Q: The target is a DUF2442 domain-containing protein from Clostridia: MIHMVPRPKEVKALEDYCLQVFFENGETKIYDMSALLEMPFYSKLKNKSLFNTVKVKDITLEWATGQDICPDELYNNSRSF

The starting antibody Fv, numbered sequentially along each chain: VH: EVQLVESGGGLVQPGGSLRLSCAASGFTSDFSVTHWVRQAPGKGLEWVASILTDVGIISYADSVKGRFTISADTSKNTAYLQMNSLRAEDTAVYYCAREYTVTMAYWGQGTLVTVSS VL: DIQMTQSPSSLSASVGDRVTITCRASQSINNFLAWYQQKPGKAPKLLIYSASRLQSGVPSRFSGSRSGTDFTLTISSLQPEDFATYYCQQSTEVPETFGQGTKVEIK

A model of the two together, with the target as the first chain:
């Protein structure tokens, strides 16, 4: 059985490198990018203009510079409300 | 300068009502998560309620559900806690706290609510 | 609900001592753990967020770490102004829960 997490349908970039993510199942969650920004793959997103390019693509999020994020990481490591 | 100021505390009899206010200033973001957190005399911190103002998502502690109502007026940058059917165990200092992204980074100085005969 | 178990409940230490306070979550909370300092009659003050990140304006003698569901606040060299009660708090989900607090007294 394949376990699939809900897909994002909308995202807003917040201050301090956080994302407000709206999921298909109606949940709104907050994801903190701070830990990922310390990795080389994500580090250029510390530039706020680049960080703010985030958009929904298919089952996850993508930035204009080509970075994306694992769907399981996004959903399972976001704060619930 | 960022500030949160609580008001509306006081002495009330059991079964009574009070409305607390949390006026915010110096914030620049449309997005906010505002919490009410209380502390009974000599006790620890207890989360009471939260509101995400941009989407209107509200949550309550089980101990206050059905009695307390959190709300916000974004035009006044103010959050409220309407407390009904107050009990002696609601006696506490009530703090408002506002998240900056993922944590309660900003706190008011608190307002005392005493529920006593 | 997620329970946060803090230890010790109190401790006495001298200026200059290394102080360690621990907090255990009853289930995974990832890195959504904050540490607060509270002095008598004052509101809590944020020290550490996201388990290990130092809040702006907080002295570097404060640090936080995580091992699984166990979290640690360390004061590397206790100062007179560090006499206070310390709380951990999880924010992965509502109800957002606090540890019961650790009172740090100067010996």
């Amino acid at each position: 059985m394949i376990h699939m997490v809900p897909r994002p349908k909308e995202v807003k970039a917040l201050e301090d490198y956080c994302l407000q993510v709206f999921f298909e199942n109606g949940e709104t969650k907050i994801y903190d990018m701070s830990a990922l920004l310390e990795m080389p793959f994500y580090s250029k997103l510390k530039n706020k203009s680049l960080f703010n390019t985030v958009k929904v693509k298919d089952i996850t999020l993508e930035w204009a510079t080509g970075q994306d994020i694992c769907p399981d990481e996004l959903y399972n490591n976001s704060r619930s409300f | 300068e960022v500030q949160l100021v609580e008001s509306g505390g006081g002495l009330v009899q059991p079964g009574g009502s009070l409305r607390l206010s949390c006026a915010a200033s110096g914030f620049t973001s449309d997005f906010s998560v505002t919490h009410w957190v209380r502390q009974a005399p000599g006790k620890g911190l207890e989360w009471v309620a939260s509101i995400l103002t941009d989407v209107g998502i509200i949550s309550y502690a089980d101990s206050v559900k059905g009695r307390f109502t959190i709300s916000a007026d974004t035009s006044k940058n103010t959050a409220y806690l309407q407390m009904n059917s107050l009990r002696a165990e609601d006696t506490a200092v009530y703090y408002c706290a506002r998240e900056y992204t993922v944590t309660m980074a900003y706190w008011g100085q608190g307002t005392l609510v005493t529920v006593s005969s | 609900d997620i329970q946060m178990t803090q230890s010790p409940s109190s401790l006495s230490a001298s200026v200059g001592d290394r102080v360690t306070i621990t907090c255990r979550a009853s289930q995974s909370i990832n890195n959504f753990l904050a540490w607060y300092q509270q002095k008598p009659g004052k509101a809590p003050k944020l020290l550490i967020y996201s388990a290990s990140r130092l809040q702006s304006g907080v002295p570097s003698r404060f640090s936080g770490s995580r091992s699984g569901t166990d979290f640690t606040l360390t004061i590397s060299s206790l100062q007179p102004e560090d006499f206070a009660t310390y709380y951990c708090q999880q924010s992965t989900e509502v109800p957002e829960t606090f540890g019961q607090g650790t009172k740090v007294e100067i010996k």

A: Every structure and outcome here is a model's prediction, not an experimental measurement.

Q: Heavy F31 in CDR-H1 rests against target L14, Q20 and I30, and light S91 in CDR-L3 makes a backbone hydrogen bond to target R79. Is heavy F31M with light S91T predicted to bind more strongly or more weakly than the start?

A: Far more weakly, with no reliable pose. Losing the ring or crowding light 91 could be responsible. The start remains the running best.

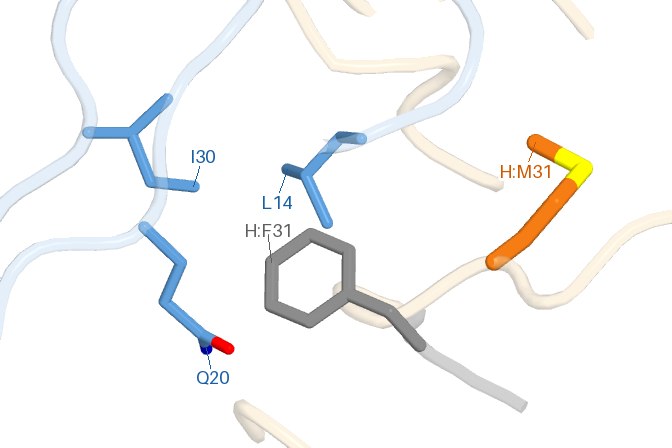
Heavy F31M near target L14, Q20 and I30, with the old side chain gray, the new orange and the target blue. In every panel, a dashed line is a polar contact in that particular model; only those that persist from model to model count as bonds in the text.

Q: Light T92 in CDR-L3 shares a backbone hydrogen bond with target S80. Evaluate light T92K: better, worse or equivalent?

A: A better predicted binder, and the new running best. Lysine keeps that bond and adds hydrogen bonds to the backbone of target N76 and S78, probably thanks to its reach.

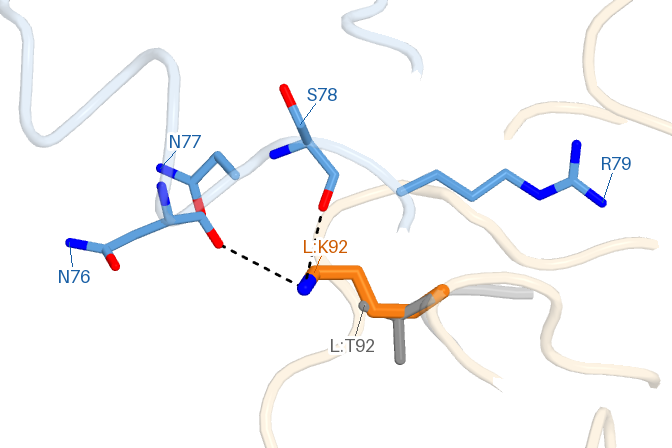
Light T92K beside target N76, N77, S78 and R79.

Q: Heavy V33 in CDR-H1 touches target F81. Is heavy V33I predicted to bind worse than the running best?

A: No, better, and it is carried forward. Isoleucine meets the same ring, and its extra carbon may fill the space more snugly.

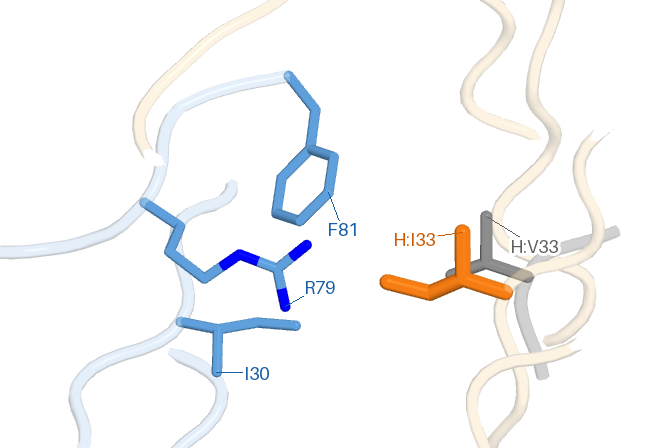
Heavy V33I with target I30, R79 and F81.

Q: Heavy T101 in CDR-H3 lies against target D16. Does heavy T101L make a stronger or a weaker binder?

A: A far weaker one in the prediction, so it is dropped. Leucine still touches target D16, and the contacts do not explain the fall.

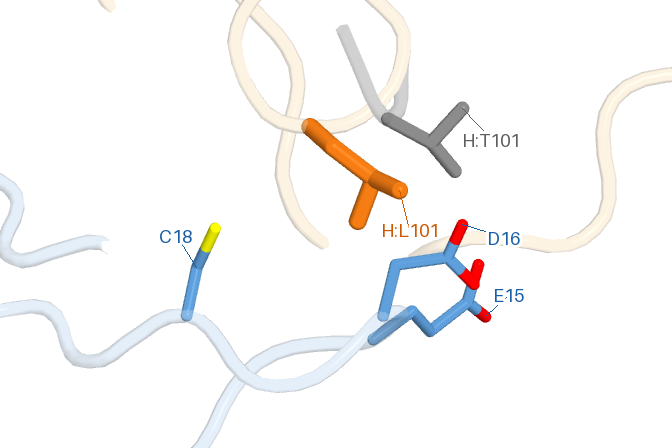
Heavy T101L near target E15, D16 and C18.

Q: Light R53 in CDR-L2 grazes target S34, while light K92 bonds to the backbone of target N76, S78 and S80. How does light R53N with light K92F rate?

A: Far worse in predicted binding, with no dependable pose. Phenylalanine cannot supply lysine's side-chain hydrogen bonds, though either replacement could be responsible.

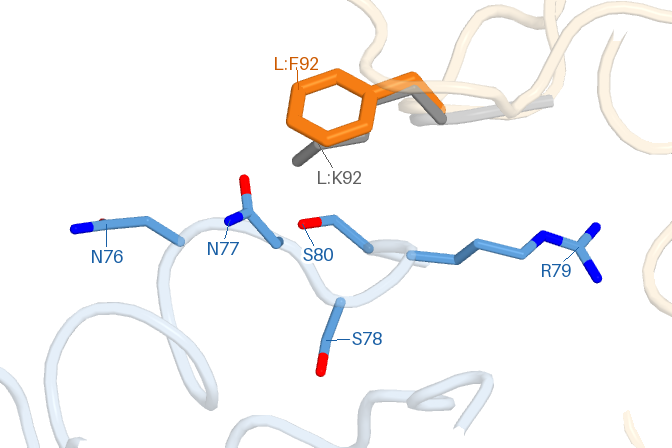
Light K92F, overlaid on the earlier pose, with target N76 through S80.

Q: Heavy T101 touches target D16, and light E96 in CDR-L3 forms a salt bridge with target R79. Is heavy T101L with light E96D expected to bind worse?

A: No, better, and both enter the running best. Aspartate keeps the bridge, heavy L101 adds a backbone hydrogen bond to target D16, and CDR-H1 gains contacts with target E15. Since leucine alone fared badly, the shorter acid may let it settle differently. Aspartate alone is untested.

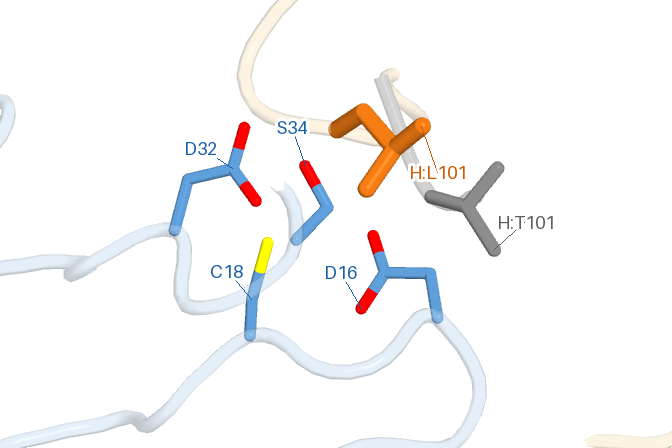
Heavy T101L, with the old binder overlaid on the new pose, near target D16, C18, D32 and S34.

Q: Heavy Y100 in CDR-H3 leans on target D16, and light R53 now hydrogen-bonds to target S34. Is heavy Y100F with light R53K stronger or weaker?

A: Neither; predicted binding is about equal, and the running best stands. Phenylalanine keeps the contact, while lysine only brushes target S34 and A35. Both the hydroxyl and that hydrogen bond seem dispensable.

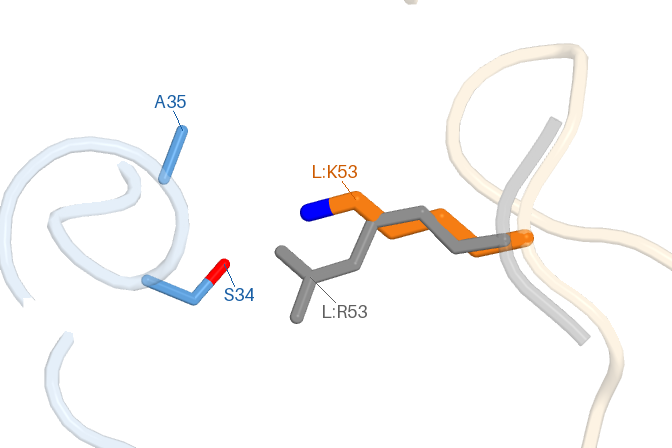
Light R53K beside target S34 and A35.

Q: Heavy L101 contacts target D16, and light V94 in CDR-L3 touches target F81. Evaluate heavy L101P with light V94L.

A: A worse predicted binder, so neither stays. Light L94 still meets target F81, but proline contacts target L14 and C18 instead of D16. Its lack of a backbone NH may explain the lost hydrogen bond, though the replacements are not separated.

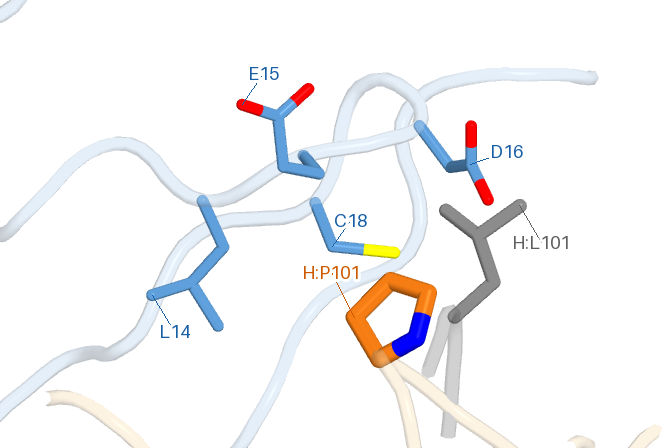
Heavy L101P, with the old binder overlaid on the new pose, near target L14, E15, D16 and C18.

Q: Heavy E99 in CDR-H3 forms a salt bridge with target R79, and light F32 in CDR-L1 lies against target N77, S78 and R79. Is heavy E99I with light F32Q predicted to be worse?

A: Yes, far worse, and no trustworthy pose emerges. Target R79 probably suffers from losing its acid partner, its neighboring ring, or both.

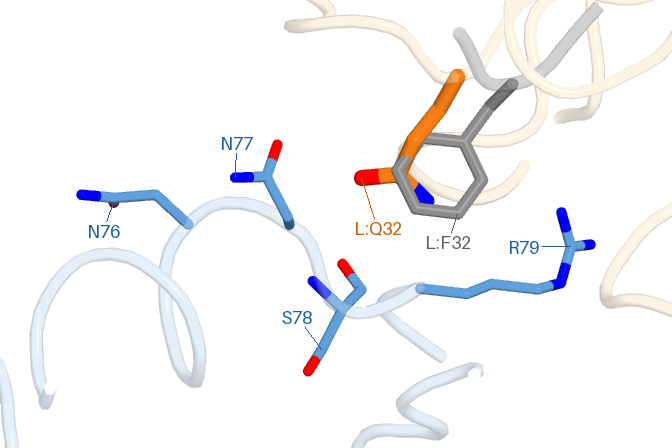
Light F32Q with target N76, N77, S78 and R79.

Q: Light Q55 in CDR-L2 has no lasting target contact. Does light Q55R strengthen or weaken predicted binding?

A: Neither, and it is not kept. Arginine also finds no steady partner, so its charge likely matters little here.

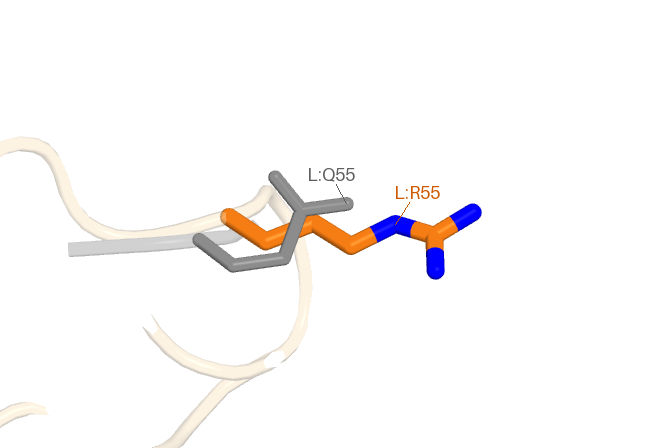
Light Q55R, with no target residue near enough to draw.

Q: Heavy D54 in CDR-H2 has a salt bridge with target K12 and a hydrogen bond to target Q20. What is the verdict on heavy D54R?

A: Far worse predicted binding, with no reliable pose. A bulky positive side chain facing target K12 presumably turns attraction into repulsion.

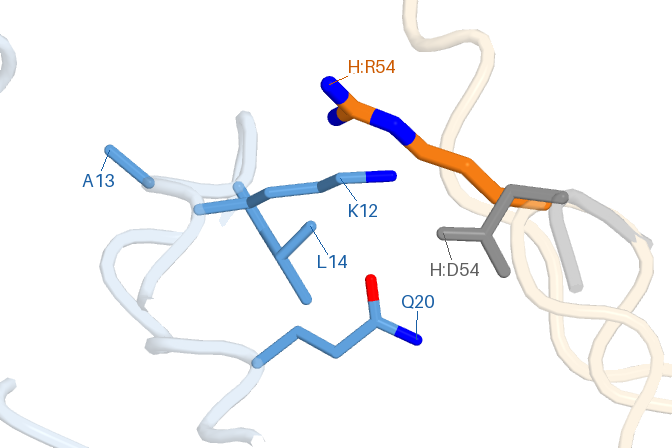
Heavy D54R, overlaid on the earlier pose, near target K12, A13, L14 and Q20.

Q: Heavy F31 covers target L14 and Q20, and light K92 bonds to the backbone of target N76, S78 and S80. Is heavy F31D with light K92H expected to be worse?

A: Yes, far worse. Aspartate trades the ring's contacts for a salt bridge with target K12, and histidine keeps only the bond to target S80. The new bridge apparently cannot offset the combined losses.

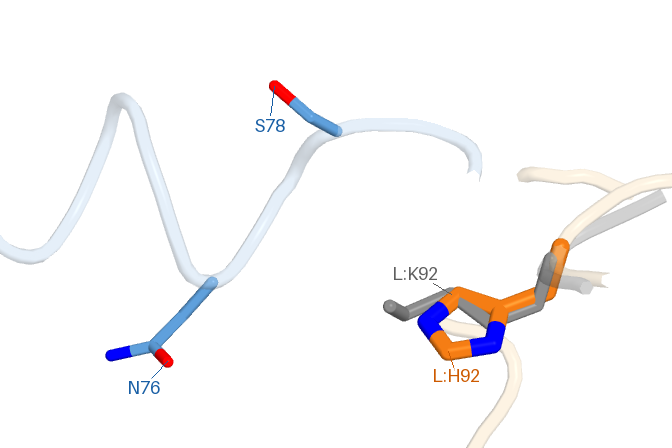
Light K92H beside target N76 and S78.

Q: Heavy Y100 rests against target D16. Is the heavy Y100G variant stronger or weaker?

A: Far weaker, by prediction. Glycine scarcely reaches target D16, and heavy T28, I33 and E99 each lose a contact. Since phenylalanine was tolerated, the ring probably supports the loop as well as touching the target.

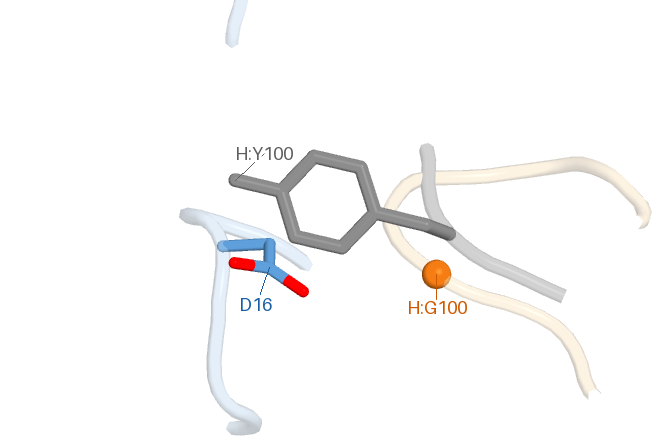
Heavy Y100G beside target D16.

Q: Light S91 hydrogen-bonds through its backbone to target R79. Evaluate light S91G.

A: Equivalent in predicted binding, so serine stays. Glycine makes the same bond, suggesting that the side chain contributes little.

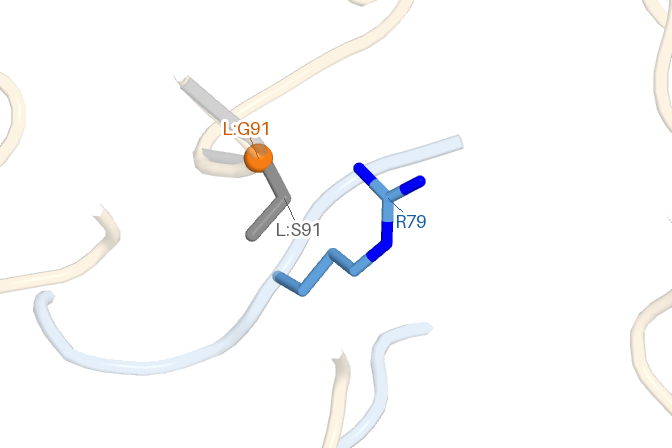
Light S91G beside target R79.

Q: Light F32 lies along target N77, S78 and R79. Is light F32L a worse binder?

A: Yes, it is predicted worse and is set aside. Leucine only skims target N77 and R79, and light K92 loses its bond to target S78. A flat ring seems to cover this loop better.

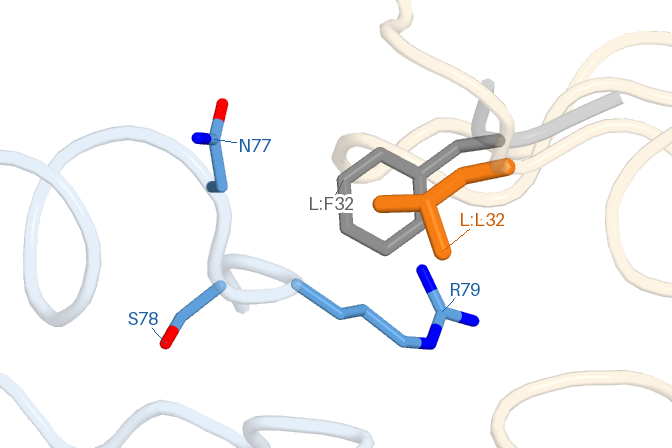
Light F32L with target N77, S78 and R79.

Q: Heavy L101 bonds to target D16, and light S91 to target R79. Is heavy L101T with light S91N stronger or weaker?

A: Predicted to be far weaker. Asparagine keeps the backbone bond, but threonine has no steady contact and CDR-H1 loses several. Leucine may be needed alongside light D96, or asparagine may be too large.

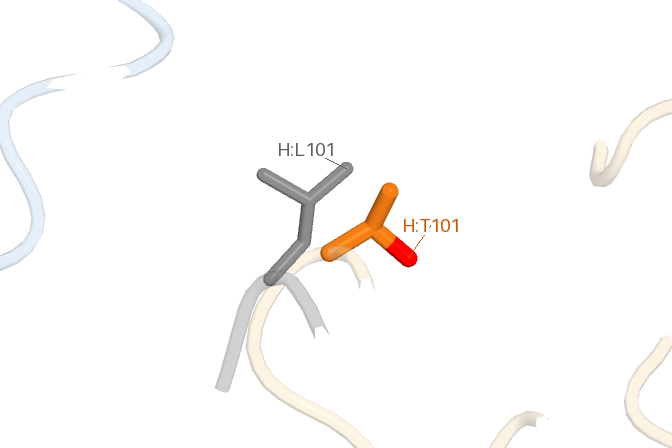
Heavy L101T, with the old binder overlaid on the new pose and no target residue near enough to draw.

Q: Heavy V102 in CDR-H3 nestles against target I30, D32 and R79. How does heavy V102R rate?

A: Far worse in predicted binding. The pose shifts, and arginine bonds to the backbone of target N77 while sitting close to target R79. Bulk and like-charge repulsion are the likely causes.

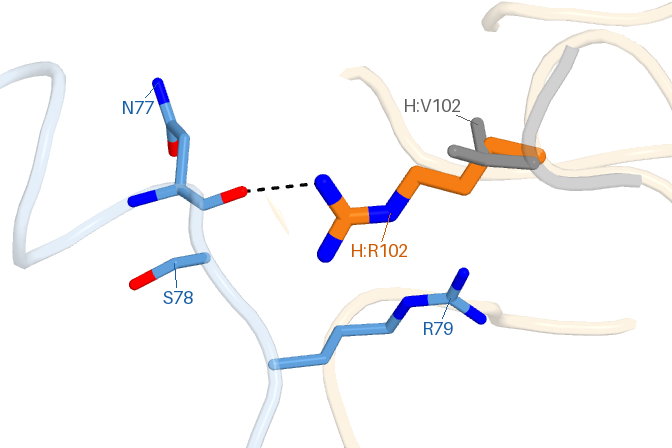
Heavy V102R, with the old binder overlaid on the new pose, near target N77, S78 and R79.

Q: Which design is best overall?

A: The one carrying heavy V33I and T101L with light T92K and E96D. It is predicted to bind far better than the start, with a confidently modelled interface.

Its sequence is: VH: EVQLVESGGGLVQPGGSLRLSCAASGFTSDFSITHWVRQAPGKGLEWVASILTDVGIISYADSVKGRFTISADTSKNTAYLQMNSLRAEDTAVYYCAREYLVTMAYWGQGTLVTVSS VL: DIQMTQSPSSLSASVGDRVTITCRASQSINNFLAWYQQKPGKAPKLLIYSASRLQSGVPSRFSGSRSGTDFTLTISSLQPEDFATYYCQQSKEVPDTFGQGTKVEIK

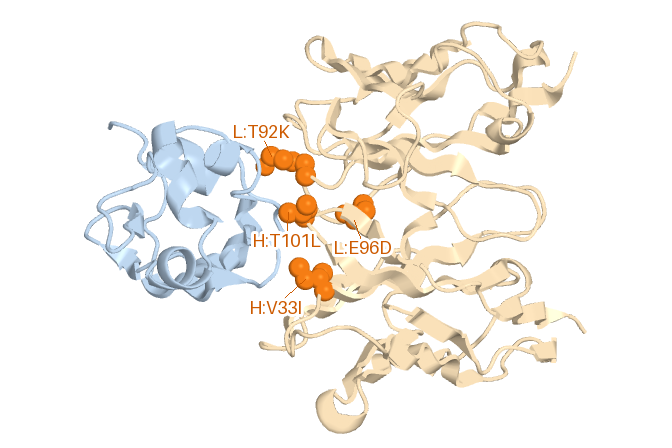
The whole final complex, with the target pale blue, the binder pale orange and the changed side chains as orange spheres.

Q: What does this target want from a binder?

A: The predictions favor surrounding target R79 with acids at heavy 99 and light 96, a ring at light 32 and a compact nonpolar residue at heavy 102. They favor lysine at light 92 to reach the nearby target backbone, and isoleucine at heavy 33 against target I30 and F81.

Elsewhere, they favor an acid at heavy 54 for target K12, a ring at heavy 100 by target D16, and leucine at heavy 101 when paired with aspartate at light 96. Phenylalanine at heavy 31 and a small residue at light 91 look safest, though the evidence against alternatives comes from paired replacements.

They disfavor arginine facing target K12 or R79, and removing the rings at heavy 100 or light 32.